Tuning an antibody Fv against a mannose-specific PTS component

The target is the PTS system mannose-specific EIIAB component from Eubacteriales, possibly a single domain of it.

Target sequence: MIGVLITGHGSFATGMMSASKLIVGPRENYLGVDFLESDNVDTLSHKLRQAMESLGDQILVLVDLAGGSPFKTAVTLKNEFSNKKIEVVSGLNLPMLTSVLLGEKETMEEYVQDAMEMGAVGIKQFKKKPKPQPAAAEDGI

Starting Fv: VH: QVQLVQSGAEVKKPGASVKVSCKASGYTLRLSRMHWVRQAPGQGLEWMGYIYQIFDYEKYNEKFKGKATMTSDTSASTAYMELSSLRSDDTAVYYCARREYKDGRYMYYWGQGTTVTVSS VL: DIVMTQSPSTLSASVGDRVTITCKASQSLIDSWAWYQQKPGKAPKLLISDKSKLRSGVPSRFSGSGSGTEFTLTISSLQPDDFATYFCQQLNVSTNTFGQGTKLEIK

Modelled complex:
């Protein structure tokens, strides 16, 4: 089972973990690291390193923003751990997180692709549906 | 113990539609992808797509877009697949299927199949 | 899209024979291959996952091997219960693709 690590600004990581537990329950190999107002890059790096050391040899890191310190720090640490397979994905939303935690996949490549797909399809604008149309003859392609 | 039980065989005329049901037990339907697979007489298996109810998301094999519609009713623990504007080449056995629980990547749980026959 | 081609499409053999069924993909893919057995009127049954892992309850005479674009199912000594149709599958991250099937018939 791959490790899942959330990090982001403020209580992003612990807030996302709280939400996911309501939807899918607890999960093993799953940690969050907040980048709090009291943190700097050095304290964040220390917290992330400790989390990565405890999450096994394959870790998917899910991050709020690509342009922030949590993302940059995670990428730096990915390069430090030559004995681990670490991938970093930004733009975490609850659909992305939920699908990652539900599994039905095995390889890191599958997890990254699922995260990116489900994060995107989970973004929806409410629209009223058109009235049902009568069934029409359809071309079988 | 996951079980998938499908609705009975259907005989239809061209131009009609059919809705096949798949009742799931032993797991929470909305938290897993439900796949549909077609097998025409004497032919191989064709993946049609899946429904992932928790995300209100369906993914279709391009061949079946506009032909198949996948839905579910979480309160009844039942997935549905509807075929519209039936043609004789829609005659097939239709299976619902699910991957092995959480850590599985292969279709391990299969419904018994629903035979749909389209004849003039 | 990825095309899966099984060979042979039909295989006639006798009880006790060693048989090999081959599946080829049109592109090199990740090592994620499975084999299914299907008897008439029944749903497919998963035999082998992850190229060579036998599923629980599958006899040891079944084996899978291969890499890249080519994967094989071998039955070392056919039994009467083995006469069925066999399908390969590879996993694509966006879709699932099955081979067209190999019917194994009694000679």
């Amino acid at each position: 089972m791959i490790g899942v690590l959330i990090t982001g600004h403020g209580s992003f990581a612990t807030g996302m973990m709280s939400a996911s537990k309501l939807i899918v329950g607890p999960r093993e190999n799953y940690l969050g690291v907040d980048f709090l107002e009291s943190d700097n890059v050095d304290t964040l790096s220390h917290k992330l390193r400790q989390a990565m050391e405890s999450l096994g040899d394959q870790i998917l890191v899910l991050v709020d923003l690509a342009g922030g310190s949590p993302f940059k720090t995670a990428v730096t640490l990915k390069n430090e751990f030559s004995n681990k397979k670490i991938e970093v994905v930004s733009g975490l939303n609850l659909p992305m997180l939920t699908s990652v935690l539900l599994g039905e996949k095995e390889t890191m490549e599958e997890y990254v692709q699922d995260a990116m797909e489900m994060g995107a399809v989970g973004i929806k604008q409410f629209k009223k549906k058109p009235k049902p149309q009568p069934a029409a003859a359809e071309d079988g392609i | 113990q996951v079980q998938l039980v499908q609705s009975g065989a259907e005989v239809k005329k061209p131009g009609a539609s059919v809705k096949v049901s798949c009742k799931a037990s032993g797991y929470t339907l909305r938290l897993s992808r439900m796949h549909w697979v077609r097998q025409a007489p004497g032919q191989g298996l064709e993946w049609m797509g899946y429904i992932y109810q928790i995300f209100d998301y369906e993914k279709y094999n391009e061949k079946f877009k506009g032909k198949a519609t996948m839905t579910s009713d979480t309160s009844a623990s039942t997935a549905y697949m509807e075929l519209s504007s039936l043609r004789s080449d829609d005659t097939a056995v239709y299976y619902c299927a699910r991957r092995e629980y959480k850590d599985g990547r292969y279709m391990y749980y299969w419904g018994q199949g629903t035979t749909v026959t389209v004849s003039s | 899209d990825i095309v899966m081609t099984q060979s042979p499409s039909t295989l006639s053999a006798s009880v006790g024979d060693r048989v090999t069924i081959t599946c080829k993909a049109s592109q090199s893919l990740i090592d994620s291959w499975a084999w299914y057995q299907q008897k008439p009127g029944k749903a497919p049954k998963l035999l082998i996952s992850d190229k060579s892992k036998l599923r629980s309850g599958v006899p040891s005479r079944f084996s899978g091997s291969g890499s890249g674009t080519e994967f094989t199912l071998t039955i070392s000594s056919l039994q009467p219960d083995d006469f069925a149709t066999y399908f390969c599958q590879q996993l694509n991250v966006s879709t699932n693709t099955f081979g067209q099937g190999t019917k194994l018939e009694i000679k």

Every structure and binding outcome here is a computed prediction, and nothing has been measured.

What happens with H:I54→T and H:F55→W? (H: and L: mark the binder's heavy and light chains, target residues have no prefix, and each chain is numbered sequentially.) In CDR-H2, H:I54 grazes I23 and T98, while H:F55 rests against P95, T98, S99 and M118 and makes a backbone hydrogen bond to K124. The modelled interaction gets much weaker, so the starting design remains the baseline. No reliable pose emerges. Tryptophan may be too bulky, or threonine too polar, for this largely nonpolar patch.

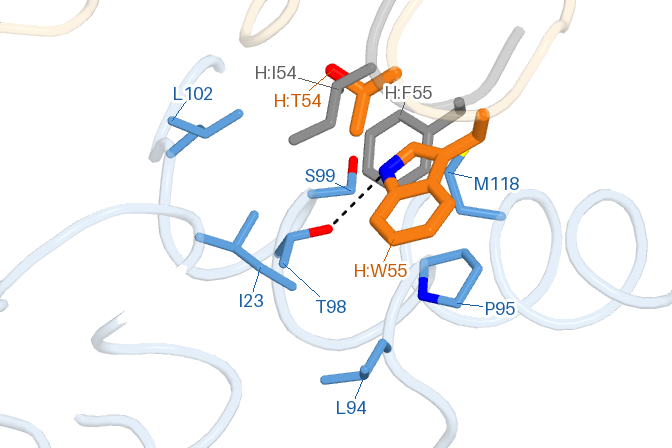
H:F55→W and H:I54→T near I23, P95, T98 and M118, with old side chains gray, new ones orange and target residues blue. Each close-up shows one of several predicted models, with close polar atoms joined by dashes; the description keeps to bonds found in a majority of the models.

Does H:Y106→T matter, given that this CDR-H3 tyrosine has no lasting contact with the target? The variant is expected to be a stronger binder and becomes the baseline. The threonine hydrogen-bonds to E106 and the pose shifts. H:R33 and H:Y101 settle against E104, and H:R99 takes over from H:R105 in pairing with E110, although the salt bridge from H:D56 to K124 is lost. A small polar residue probably lets the loop fit this acidic stretch better.

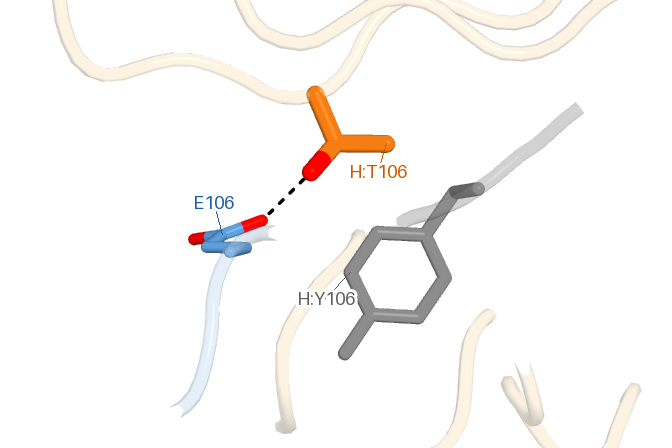
H:Y106→T beside E106, with the old binder laid onto the new pose.

How does L:I30→V fare in CDR-L1, where the isoleucine leans on E109? The modelled interaction is essentially unchanged, and the baseline stays. The shorter valine only brushes E109, which suggests that this contact contributes little.

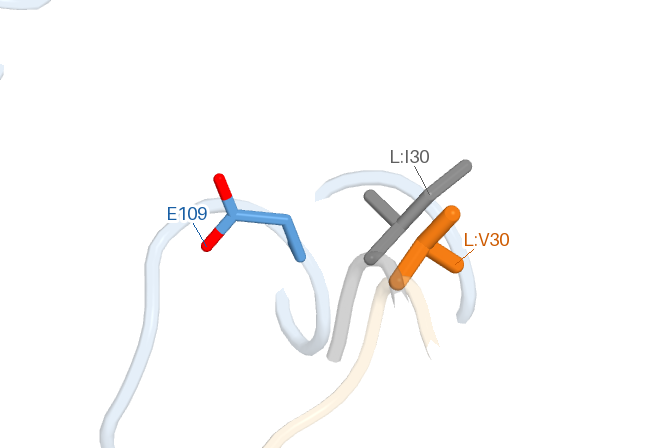
L:I30→V beside E109.

What follows from H:Y52→N with L:S94→K? The CDR-H2 tyrosine hydrogen-bonds to S99 and covers L102 and M118, while the CDR-L3 serine touches Q113 and hydrogen-bonds to E117. The pair is expected to give a far weaker binder and is dropped. The Fv cannot be placed with confidence, so lost ring packing and crowding by lysine both remain possible causes.

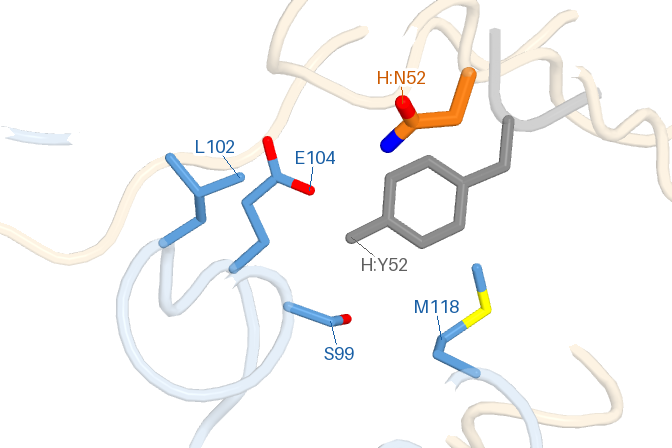
H:Y52→N among S99, L102, E104 and M118.

What does H:Y50→R do to a CDR-H2 position that hydrogen-bonds to E117? It makes the modelled interaction much weaker, and the baseline holds. There is no dependable pose to inspect, but a nearby glutamate is apparently not enough to make a long, charged side chain fit.

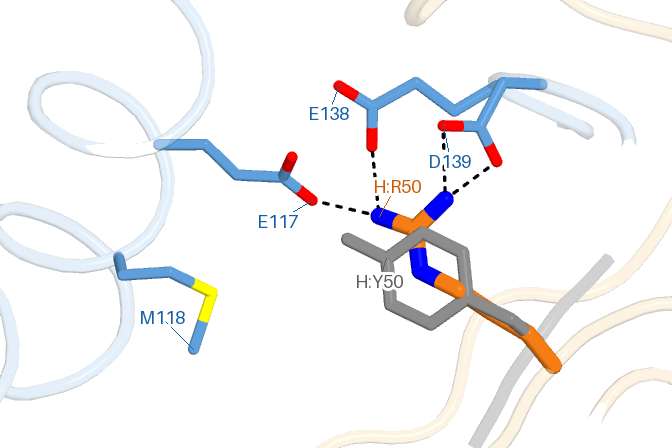
H:Y50→R with E117, M118, E138 and D139.

How do H:F55→L and H:Y101→V work together? The phenylalanine lies on P95, T98, S99 and M118, and the CDR-H3 tyrosine lies along E104, K105 and E106, its backbone bonded to that of G103. The modelled interaction gets stronger, and both substitutions enter the baseline. Leucine keeps the old contacts except S99, and valine keeps them except G103. H:I54 now meets T98 and L102, and H:Y52 presses on S99. Smaller hydrophobic residues may let their neighbours sit closer, though neither substitution can be credited alone.

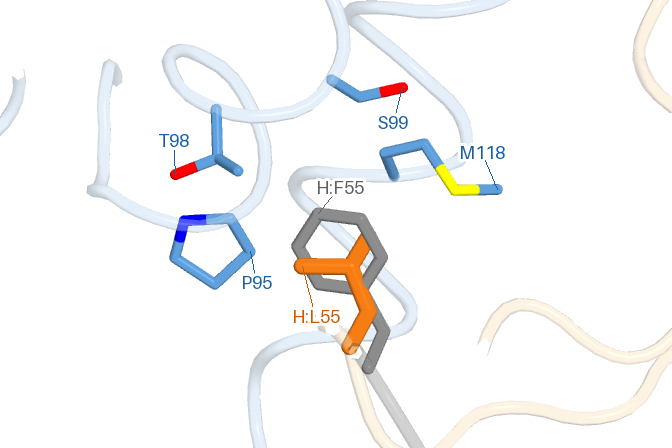
H:F55→L against P95, T98, S99 and M118.

Does H:T28→N change anything, at a CDR-H1 position with no persistent target contact? Predicted binding stays about level, and the baseline keeps threonine. Asparagine does not engage the target either, and new contacts from H:R99 and L:S49 to E106 bring no evident benefit.

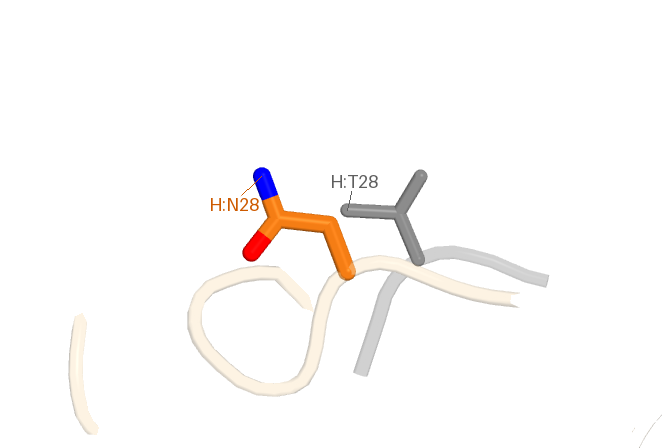
H:T28→N, with no target residue close enough to draw.

What about H:Y50→K, now that the tyrosine only skims E117 and M118? This variant is expected to be a much weaker binder and is set aside. Lysine finds no stable partner, H:Y52 loses S99, and H:I54 loses L102. Taken with the arginine trial, this suggests that the ring supports the surrounding loop.

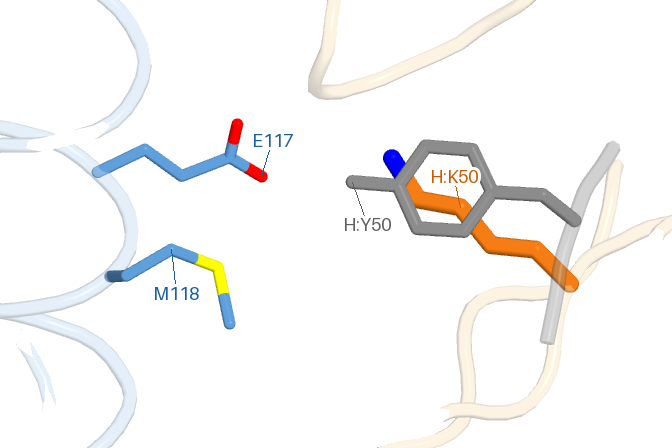
H:Y50→K near E117 and M118.

Where do H:S32→G and H:V101→D lead? The CDR-H1 serine hydrogen-bonds to E104, and the valine sits against E104, K105 and E106. The modelled interaction gets weaker, leaving the baseline in place. Glycine merely grazes L102 and E104, and aspartate rests on G103. A missing hydroxyl, or an added negative charge near glutamates, may outweigh the light chain's new hydrogen bonds to E106 and E110.

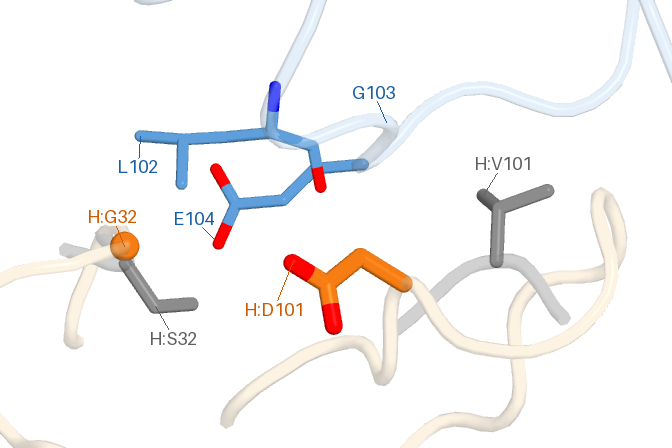
H:V101→D and H:S32→G near L102, G103 and E104, with the old binder laid onto the new pose.

What is the effect of H:L55→Q with H:R99→K? The leucine contacts P95, T98 and M118, while the CDR-H3 arginine bonds to the backbone of E104 and forms a salt bridge with E110. A far weaker binder is expected, and neither is kept. Glutamine still reaches P95 and M118, even bonding to the P95 backbone, but lysine trades the arginine's partners for contact with E106. Lysine may be unable to bridge sites as the broad guanidinium group does, and burying a polar glutamine could add a cost.

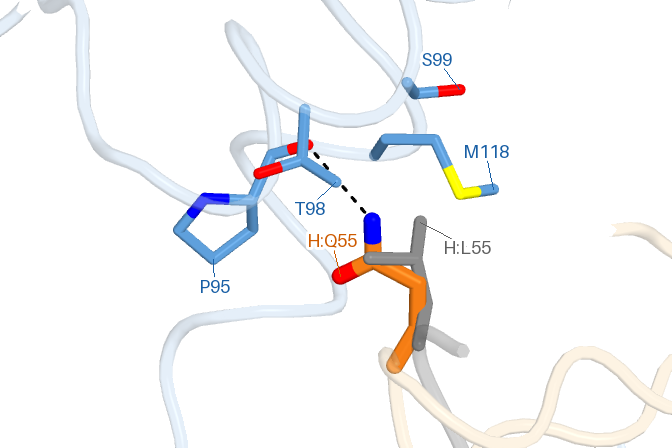
H:L55→Q against P95, T98, S99 and M118.

How does the design respond to H:R33→L and H:Y57→F? The CDR-H1 arginine forms salt bridges with E104 and D114, and the CDR-H2 tyrosine lies on M118 and V121. The modelled interaction becomes far weaker, so the baseline stands. No trustworthy pose results. Removing the charge between acidic partners seems the likelier cause, but the trial does not isolate it.

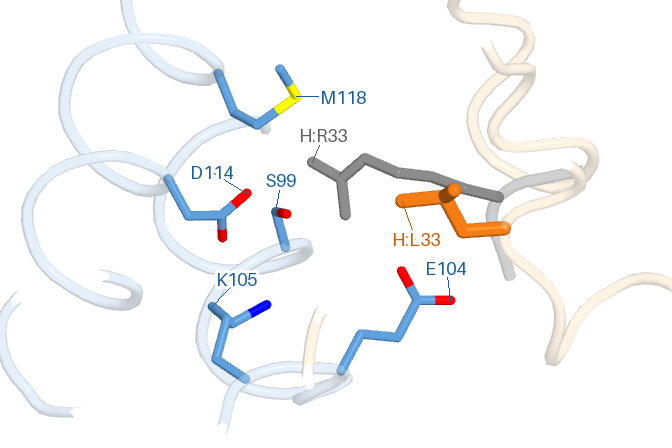
H:R33→L near E104, K105 and D114, with the variant laid onto the earlier design's pose.

What comes of H:G104→K and L:L91→N? The CDR-H3 glycine lightly touches E106, and the CDR-L3 leucine just reaches E106 and E110. The result is expected to be a much weaker binder and is discarded. Lysine only brushes M1 and asparagine E110, while H:I54 leaves L102 and H:T106 loses its backbone bond to E106. The substituted residues' faint contacts do not explain so large a drop.

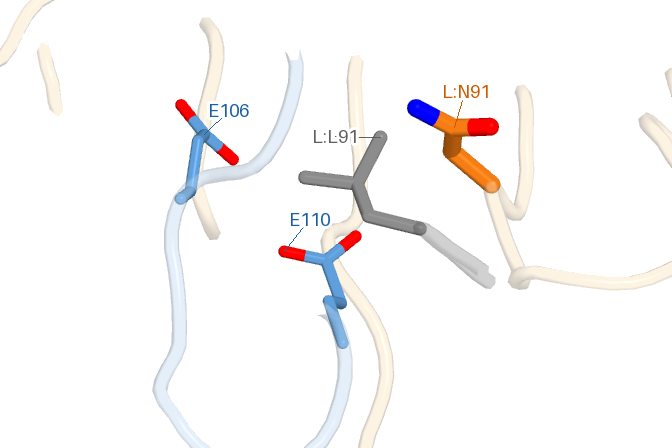
L:L91→N near E106 and E110.

What if H:Y52→F is paired with L:N96→M? The tyrosine hydrogen-bonds to S99 and touches M118, whereas the CDR-L3 asparagine has no regular target partner. The modelled interaction grows stronger, and this becomes the baseline. Phenylalanine sits on L102 and M118, H:R33 now supplies the bond to S99, and methionine stays off the target. The ring thus seems more important than its hydroxyl, although an indirect contribution from methionine cannot be excluded.

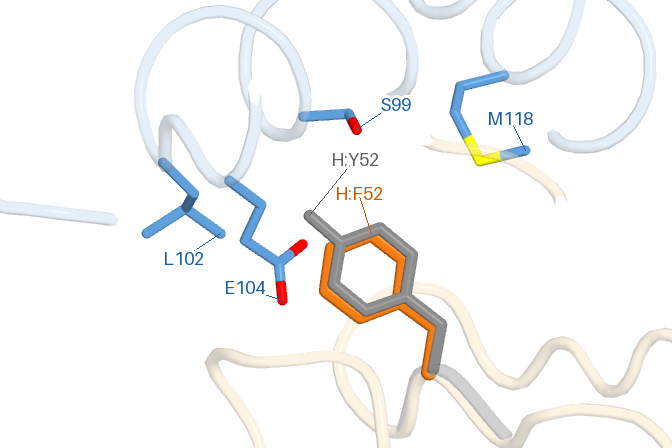
H:Y52→F among S99, L102, E104 and M118.

How do H:Y50→M and H:L55→V compare with that design? The tyrosine skims E117 and M118, and the leucine contacts P95 and M118, with a backbone bond to K124. The variant is expected to be a weaker binder and is not adopted. Methionine makes no lasting contact, and valine retains only P95. Valine may be too short to span the patch, and losing the H:Y50 ring may again play a part.

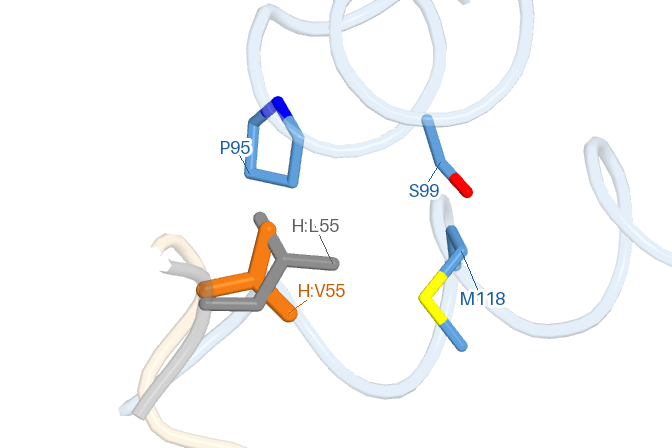
H:L55→V near P95, S99 and M118.

What do H:S32→K and H:R33→K bring? Both original residues bond to E104, and the arginine also holds S99 and D114. The modelled interaction gets much weaker, and the baseline is retained. H:K32 pairs with E104 and H:K33 with D114, but the bond to S99 disappears and H:F52 comes off L102. Both acids still have partners, so geometry probably matters as well as charge.

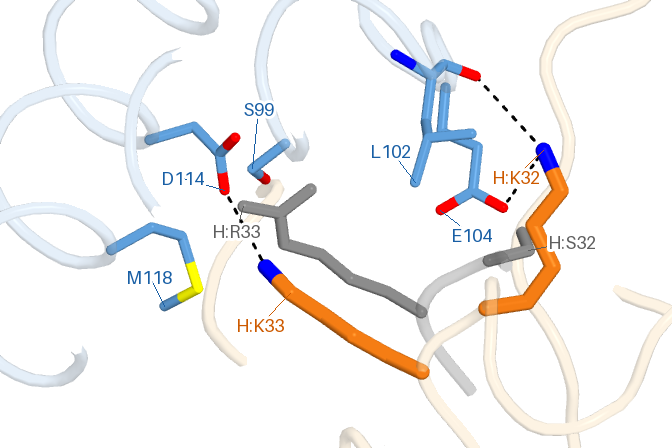
H:R33→K and H:S32→K among S99, L102, E104, D114 and M118.

The best design carries H:Y52→F, H:F55→L, H:Y101→V, H:Y106→T and L:N96→M. Its interface is confidently predicted, and it is expected to be a far stronger binder than the starting Fv.

Final Fv: VH: QVQLVQSGAEVKKPGASVKVSCKASGYTLRLSRMHWVRQAPGQGLEWMGYIFQILDYEKYNEKFKGKATMTSDTSASTAYMELSSLRSDDTAVYYCARREVKDGRTMYYWGQGTTVTVSS VL: DIVMTQSPSTLSASVGDRVTITCKASQSLIDSWAWYQQKPGKAPKLLISDKSKLRSGVPSRFSGSGSGTEFTLTISSLQPDDFATYFCQQLNVSTMTFGQGTKLEIK

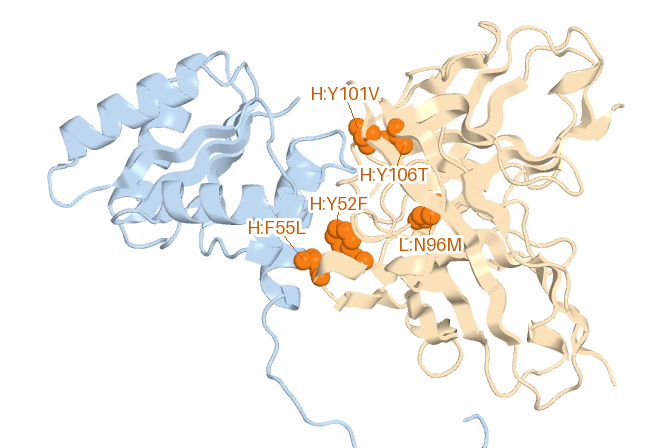
The whole final complex, with the target pale blue, the binder pale orange and side chains that differ from the start as orange spheres.

The predictions favor a binder that covers the target's helical patch of I23, P95, T98, L102, M118 and V121 with hydrophobic side chains. H:L31, H:F52, H:I54, H:L55 and H:Y57 do this, with a ring preferred at H:52 and a medium-sized aliphatic residue at H:55.

For the acidic surface around E104, E106, E110 and D114, they favor arginines at H:33 and H:99, small hydroxyl-bearing residues at H:32 and H:106, and a compact valine at H:101. Further polar contacts join H:D56 to K124, L:N92 to Q113, and H:K59 and L:S94 to E117.

They argue against a positive charge in place of H:Y50. More tentatively, because these substitutions come in pairs, they also disfavor lysine in place of the arginines at H:33 and H:99, aspartate at H:101, and a bulkier, shorter or polar residue at H:55. Although the site is acidic, no trial that adds positive charge improves predicted binding, so side-chain shape deserves as much attention as charge.